Edits to a minibinder against a Spirosoma GCN5-related N-acetyltransferase

The target is a GCN5-related N-acetyltransferase from Spirosoma.

Target sequence: MVNHNLTYRKANISDVPNIVGLTLSAYHDYQAVLAPADWARMETNLANKSLFVELLGKAAAFVCEKDNQLAGVIFLVPKGNPTTIFPADWSYIRLLGVDPTYRGLGIGRKLTQLCVQHAQATSEIGVALHTSEFMNAARQMYEALGFKQDKELAPMYGKRYWLYKLNF

Starting binder sequence: SDAEERLEELIEEFEELAREYKEGGSSDEVFEEMMKVKKEILELLEKNFDESRKEEVELKISKILYYAMSDYMI

Computed backbone of the complex, before any changes:
């Protein structure tokens, strides 16, 4: 009998090596749709432990485990951490990744809901995120959770990207 | 030693390329050269240095790369 034994918890610094492996696996399919140079940049970022160490220093991070392996990860950066696309008074989601072998189990939706719940519990005005034209399943999931497209962003990796927001 | 001197030269070259990449428009040519220099550093470390020095330099390279490539590019 197959049992969907999914466990959700906060990530910690000791998870970083496994998070690197997970995100490389989760994003690997984009190699087929990106130009080689754009994929090389994305892969180089995802392979760099410093990306995740820095995120863990400022973000709430959640992981899903199945059979003692990481199946999914998400980061929620609180307000006060602006970027060129995220304003200072908004929290935002970064780097949602679900292992391809565990897709279809609602893991991405649950991880996103955990971020929304955390943002509500910590008095954020809402949650923002950015996503691309080639991330169809993620965009449909965000829209189903009530995220609304706010504006189109400058292209990234040669692709169209949009800012999405969920107002509380 | 010759290996230590070579390592310092490569790290300086990597820092210069990272700065050029970050400030100069993120060109494909600069990115490719950065990755070539990084590979050479890692090979030199594996052959000539102990684990403690290797870990120290690998961390330094990883931070330089993070600076050059910004989180928001993903």
């Amino acid at each position: 009998m197959v049992n969907h034994n999914l466990t959700y918890r906060k990530a910690n610094i000791s998870d970083v090596p496994n998070i690197v492996g997970l995100t490389l696996s989760a994003y690997h399919d984009y190699q087929a749709v990106l130009a080689p140079a754009d994929w090389a940049r994305m892969e180089t970022n995802l392979a760099n432990k410093s990306l995740f160490v820095e995120l863990l220093g400022k973000a709430a991070a959640f992981v899903c485990e199945k059979d003692n392996q990481l199946a999914g990860v998400i980061f929620l950066v609180p307000k006060g951490n602006p970027t060129t696309i995220f304003p200072a008074d908004w929290s935002y989601i970064r780097l949602l990744g679900v292992d391809p072998t565990y897709r279809g189990l609602g893991i991405g939706r649950k991880l996103t809901q955990l971020c929304v719940q955390h943002a509500q519990a910590t008095s954020e005005i809402g949650v923002a995120l950015h996503t691309s034209e080639f991330m169809n399943a993620a965009r449909q999931m965000y829209e189903a959770l009530g995220f609304k497209q706010d504006k189109e962003l400058a292209p990234m990796y040669g692709k169209r990207y949009w800012l999405y927001k969920l107002n509380f | 030693s010759d290996a230590e001197e070579r390592l310092e030269e490569l790290i300086e070259e990597f820092e210069e390329l990272a700065r050029e990449y970050k400030e100069g428009g993120s060109s494909d040519e600069v990115f490719e050269e950065m990755m070539k220099v990084k590979k050479e550093i890692l090979e030199l470390l594996e052959k000539n240095f102990d684990e403690s020095r290797k870990e120290e330099v690998e961390l330094k390279i990883s931070k330089i790369l993070y600076y050059a490539m910004s989180d928001y590019m993903i």

All structures and changes in binding described here are computed predictions, not laboratory measurements.

Round 1 applies Y21F+D28H+Y66R+I74R to the starting design, the first parent. Binder Tyr21 and Asp28 bond to target Arg41, Tyr66 lies against target Ser50, Leu51 and Glu54, and the terminal Ile74 sits among target Tyr27, Asn45, Leu46 and Leu95. In short, predicted binding is far worse. No reliable pose emerges; lost bonds to Arg41 and a charge in a largely nonpolar pocket are both plausible causes.

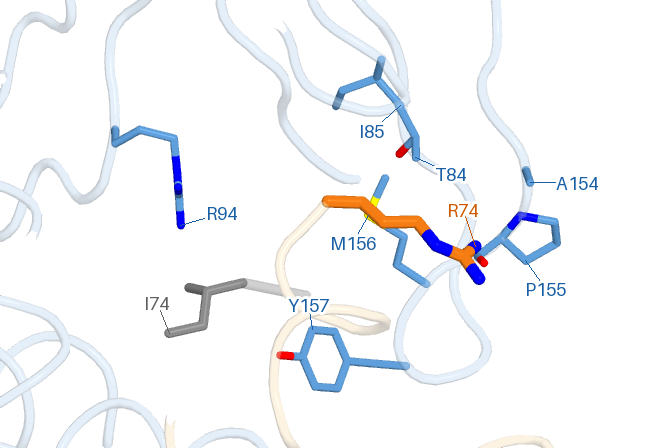
I74R overlaid on the parent's pose near target Arg94, Met156 and Tyr157, with the old side chain gray, the new one orange and target residues blue. Here and below, any dashes link polar atoms that lie close in one sampled model; the discussion ignores those that don't recur across predictions.

Round 2 makes F31Q in the binder's second helix, where Phe31 rests on target Ala40, Arg41 and Thr44. Modeling suggests much looser binding than the parent's. The binder cannot be placed with confidence, perhaps because a polar amide poorly replaces the ring's broad nonpolar face.

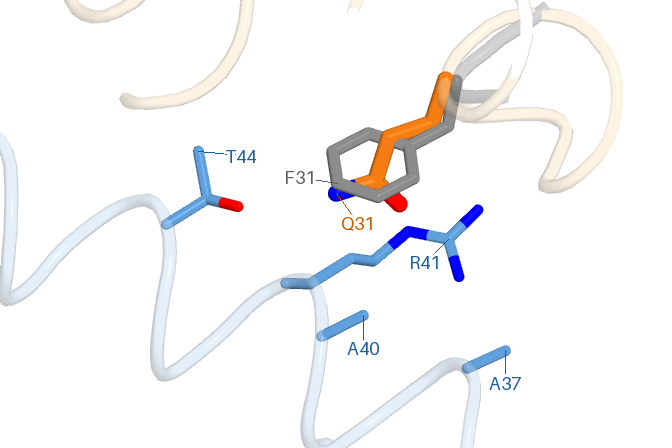
F31Q overlaid on the parent's pose beside target Ala40, Arg41 and Thr44.

Round 3 combines L65E+Y72I+M73F+I74V. Binder Leu65, in the third helix, contacts target Thr44; in the tail, Tyr72 grazes target Arg94, Met73 grazes target Asn45 and Tyr157, and Ile74 fills its pocket. When modeled, the complex is strongly destabilized. Its contacts are uncertain, and the charge replacing Leu65 is only one possible cause.

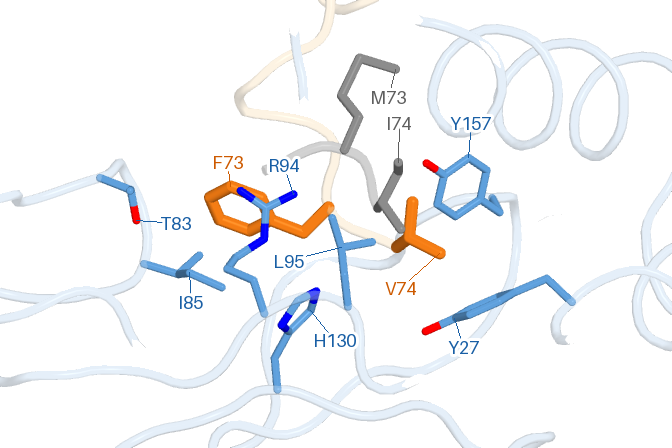
I74V and M73F with target Tyr27, Arg94, Leu95 and His130.

Round 4 tests F31R, replacing the binder ring that covers target Ala40, Arg41 and Thr44. Predicted affinity is greatly diminished from the parent's. No dependable pose results. As with glutamine, lost nonpolar packing is a likely cause, and repulsion from Arg41 may add to it.

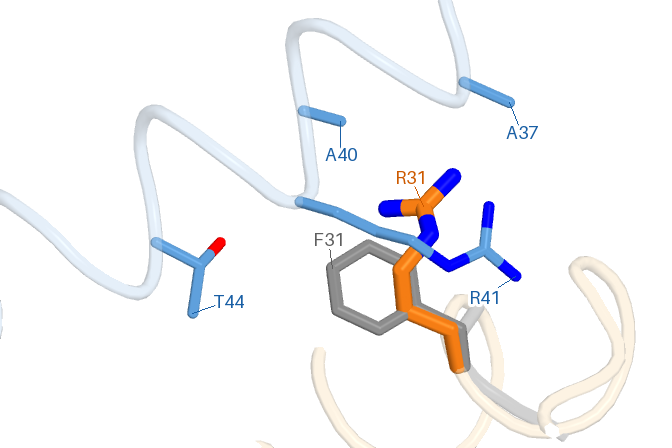
F31R overlaid on the parent's pose beside target Ala40, Arg41 and Thr44.

Round 5 makes S26W in a binder loop whose backbone hydrogen-bonds to target Arg41. The prediction, in brief, is worse binding. Trp26 only brushes Arg41, suggesting that its bulk disturbs the loop; a new bond from binder Tyr72 to the backbone of target Tyr157 does not compensate.

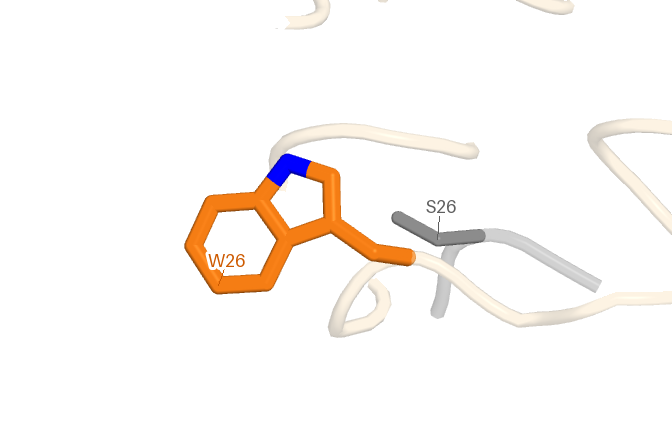
S26W, with no target residue close enough to be drawn.

Round 6 tests D28W in the second helix, where binder Asp28 forms a salt bridge with target Arg41. The model points to much looser binding than the parent's. The pose is unresolved, plausibly because tryptophan adds bulk and cannot pair with the arginine's charge.

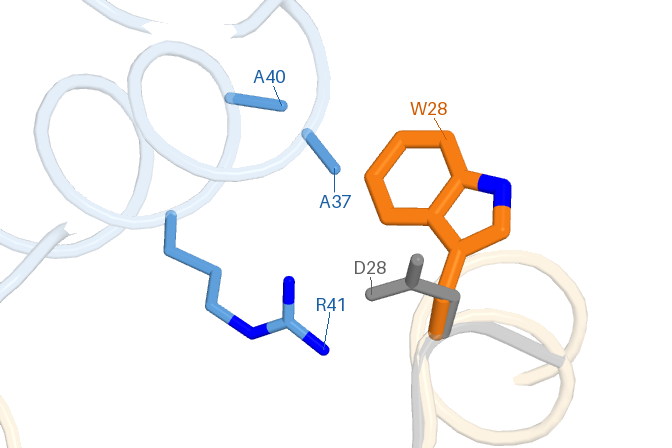
D28W overlaid on the parent's pose near target Ala37, Ala40 and Arg41.

Round 7 combines Y21R+F31M+M69D+Y72R. Binder Tyr21, Phe31 and Met69 all contact target Arg41, while Tyr72 lightly touches target Arg94. The modeled complex is severely destabilized. No trustworthy pose remains, possibly because three partners of Arg41 change at once and two positive charges arrive near target arginines.

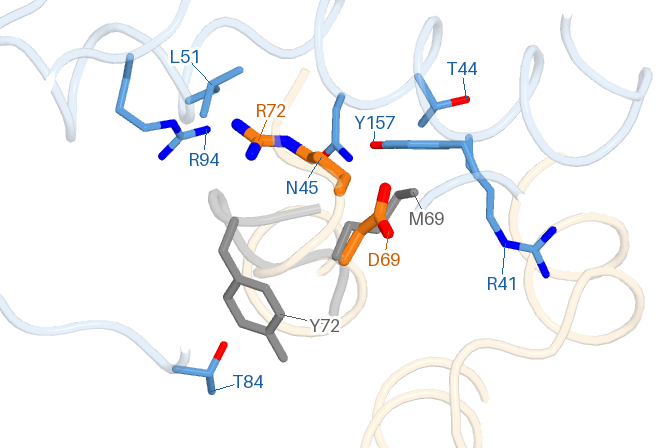
Y72R and M69D overlaid on the parent's pose near target Arg41, Asn45 and Arg94.

Round 8 tests F31M+M35Y+S62Y+K63T. Binder Phe31 and Met35 share target Thr44, Ser62 hydrogen-bonds to target Asn48 and Ser50, and Lys63 skims Ser50. Expected affinity falls far below the parent's. Placement is uncertain; crowding by the tyrosines or loss of the Phe31 ring could be responsible.

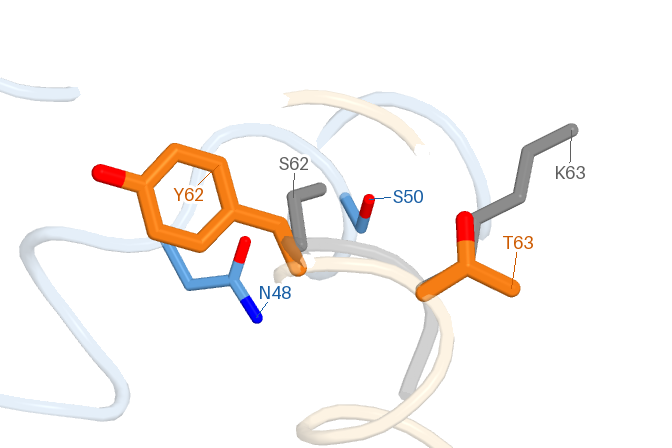
S62Y and K63T overlaid on the parent's pose beside target Asn48 and Ser50.

Round 9 makes Y66I in the third helix, where binder Tyr66 meets target Ser50, Leu51 and Glu54. Put briefly, predicted binding is worse. Ile66 keeps those neighbors, but binder Phe31 loses target Thr44 and binder Ser62 loses its bond to Ser50. The branched, wholly nonpolar side chain may shift how the binder sits.

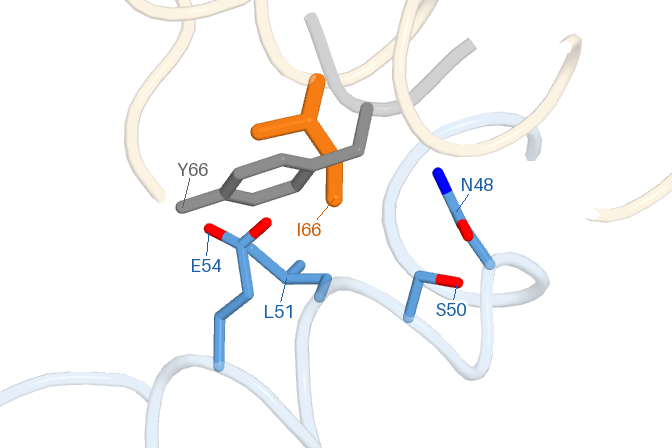
Y66I with target Ser50, Leu51 and Glu54.

Round 10 isolates M69D, in the third helix, where binder Met69 lies across target Arg41, Thr44 and Asn45. Modeling indicates far looser binding than the parent's. No clear pose forms. Although Arg41 offers an opposite charge, aspartate is probably too short and too costly to bury in methionine's place.

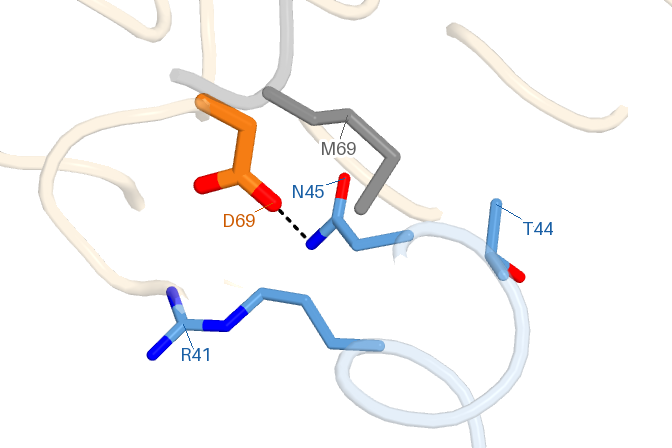
M69D with target Arg41, Thr44 and Asn45.

Round 11 tests Y66N, again replacing the binder ring against target Ser50, Leu51 and Glu54. When modeled, the complex is about as stable as before, and the parent is kept. Asn66 contacts Ser50 and hydrogen-bonds to Glu54, binder Ser62 gains a bond to the Ser50 backbone, and binder Met73 reaches target Thr83. A polar bond, unavailable to isoleucine, may offset the lost ring.

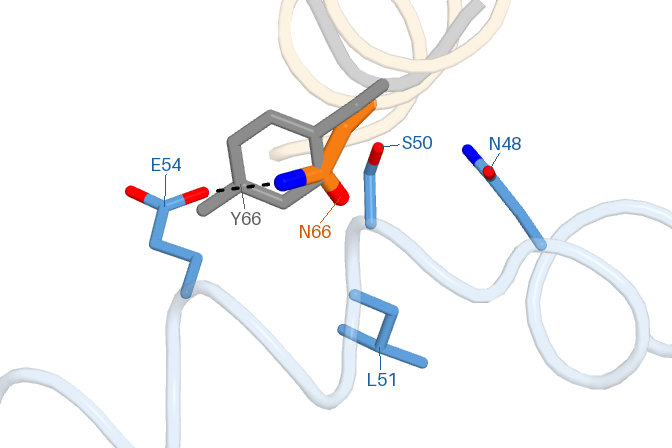
Y66N with target Ser50, Leu51 and Glu54.

Round 12 combines F31R+L65I+Y72W+M73Y. Binder Phe31 and Leu65 both rest on target Thr44, while Tyr72 and Met73 make only glancing contacts. Predicted affinity is sharply diminished. The pose is unreliable, and since F31R alone has a similar effect, little can be inferred about the other edits.

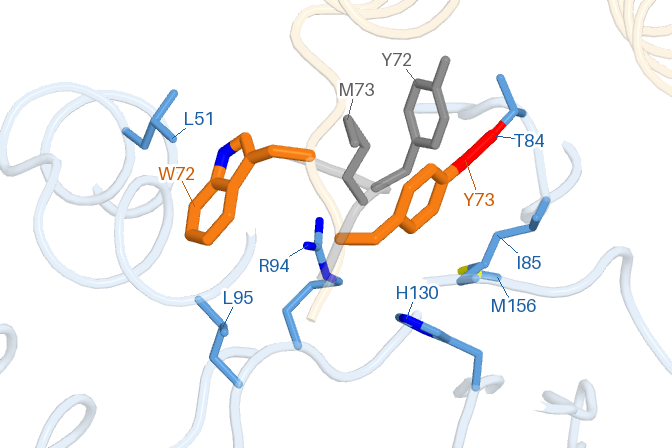
M73Y and Y72W with target Ile85, Arg94, Leu95 and His130.

Round 13 makes F31Y+M69G+Y72G+I74E. Binder Phe31 and Met69 contact target Arg41 and Thr44, Tyr72 brushes target Arg94, and Ile74 occupies the pocket. The short version is a prediction of far worse binding. No firm pose emerges; the glycines may remove packing and slacken the chain, and glutamate probably suits the pocket poorly.

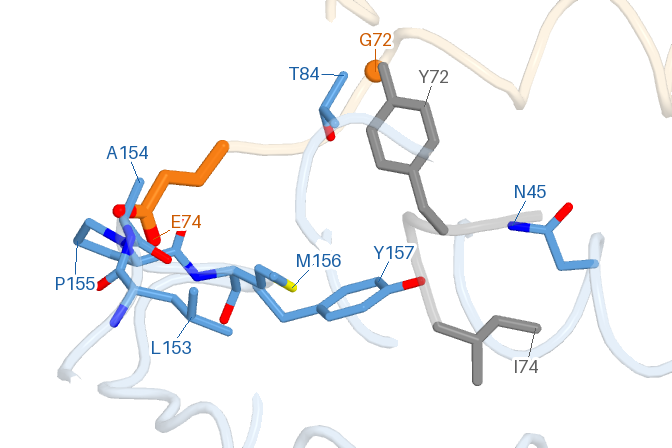
I74E and Y72G overlaid on the parent's pose near target Asn45, Met156 and Tyr157.

Round 14 tests L42K+E51K+M69F+S70E. Of these binder positions, only Met69 steadily touches the target, at Arg41, Thr44 and Asn45. The modeled complex suggests looser binding than the parent's. Phe69 keeps Thr44 and Asn45 but loses Arg41, and the others still make no steady contact. A rigid ring may fit less well than flexible methionine, though the charge changes could also matter.

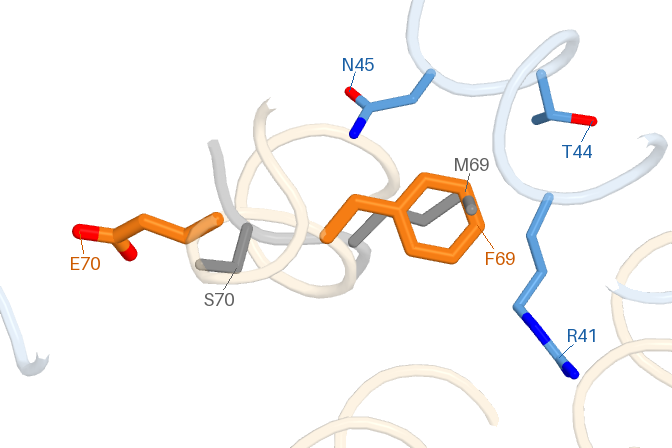
M69F and S70E with target Arg41, Thr44 and Asn45.

Round 15 makes S62G in the third helix, where binder Ser62 hydrogen-bonds to target Ser50 and, through its backbone, to target Asn48. When modeled, the complex is stabilized, and this design becomes the parent. Gly62 keeps only the Asn48 bond, while binder Tyr72 gains a bond to target Arg41 and binder Met73 meets target Thr83. Removing the side chain may let the helix settle more favorably, despite glycine's usual cost to helix stability.

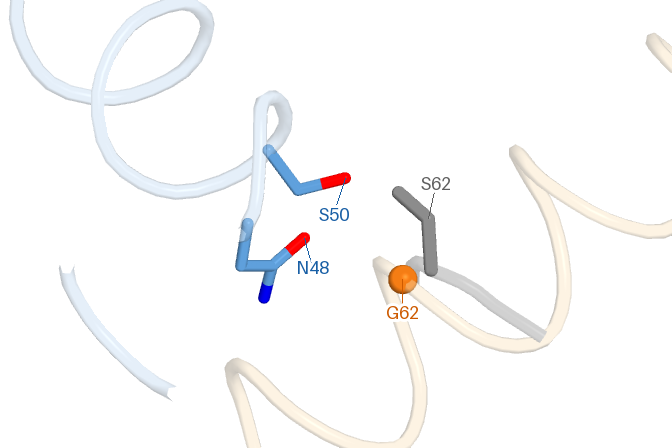
S62G with target Asn48 and Ser50.

Round 16 adds E32Y+Y66Q+D71K+I74V. In the new parent, binder Glu32 and Asp71 have no steady target contact, Tyr66 touches target Leu51 and Glu54, and Ile74 fills the pocket, touches target Tyr157 and bonds through its backbone to target Arg94. Predicted affinity improves, and all four edits carry forward.

Tyr32 now reaches target Ala37, Gln66 contacts target Ser50 and hydrogen-bonds to Glu54, Lys71 grazes target Met156, and Val74 keeps the pocket and backbone bond without Tyr157. The backbone of binder Leu59 gains a bond to Ser50, while binder Met69 loses target Asn45 and binder Tyr72 loses its bond to target Arg41. The added packing and polar bonds may explain the gain, but no single edit can be credited.

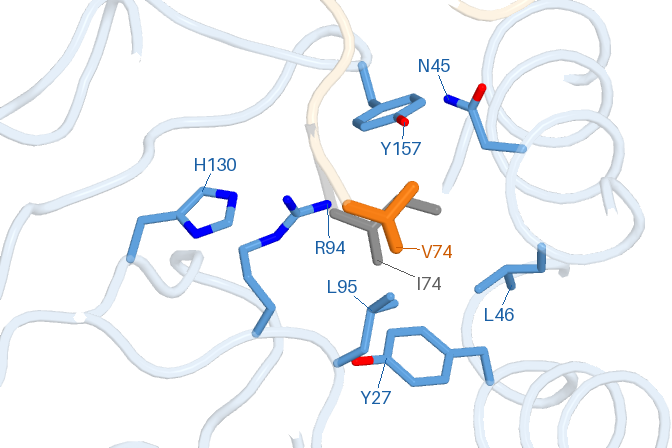
I74V with target Tyr27, Asn45, Leu46 and Leu95.

Round 17 tests the reversal V74I, where binder Val74 sits among target Tyr27, Asn45, Leu46 and Leu95. In short, predicted binding is about the same, and the parent retains valine. Ile74 keeps these contacts and adds target Met42, suggesting that the pocket accepts either branched side chain and that I74V contributes little to the preceding gain.

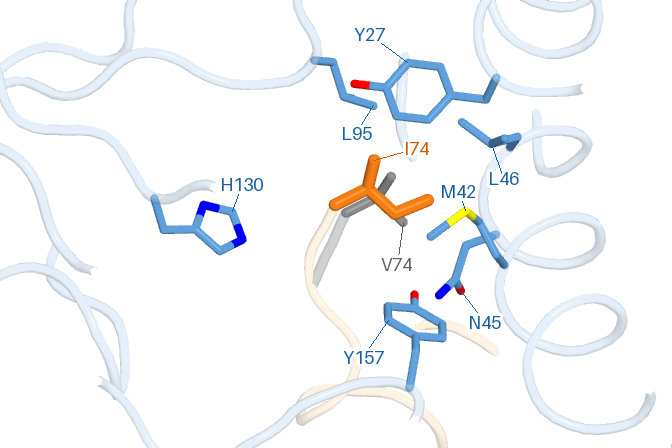
V74I with target Tyr27, Met42, Leu46 and Leu95.

The best design overall is that of round 16, carrying E32Y+S62G+Y66Q+D71K+I74V. It has a confidently modeled interface and is predicted to bind better than the start.

Final binder sequence: SDAEERLEELIEEFEELAREYKEGGSSDEVFYEMMKVKKEILELLEKNFDESRKEEVELKIGKILQYAMSKYMV

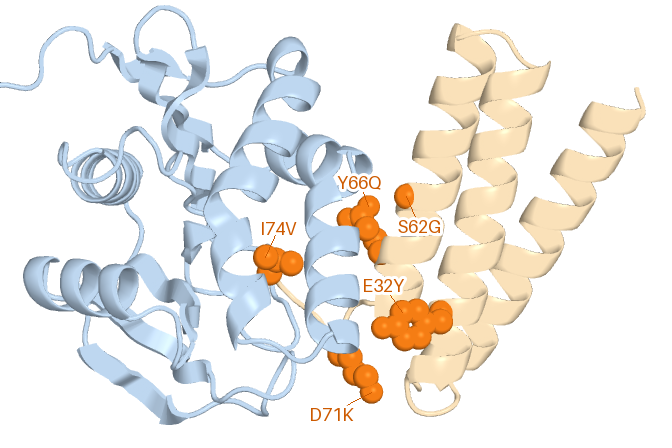
The whole final complex, with the target pale blue, the binder pale orange and side chains that differ from the start as orange spheres.

The predictions favor a binder that surrounds target Arg41 with a hydrogen bond from Tyr21, a backbone bond from Ser26, a salt bridge from Asp28, and nonpolar packing from aromatic Phe31 and flexible Met69. Nearby, binder Met35 and Leu65 cover target Thr44 and Tyr32 covers target Ala37, though none of the three is tested alone. Facing target Asn48, Ser50 and Glu54, the models prefer glycine at binder position 62 and accept a neutral side chain capable of hydrogen bonding at 66: tyrosine, asparagine or glutamine.

In the binder's tail, valine or isoleucine at 74 suits the pocket lined by target Tyr27, Leu46 and Leu95. Binder Tyr72 ends up against target Arg41 and Tyr157, and Met73 against target Thr83, Ile85, Phe86 and Arg94, although their separate contributions are unknown. The predictions disfavor tryptophan at binder position 26 or 28, glutamine or arginine at 31, isoleucine at 66 and aspartate at 69. Charged side chains at 21, 65, 66, 72 or 74 also look risky, but that evidence comes only from combined edits.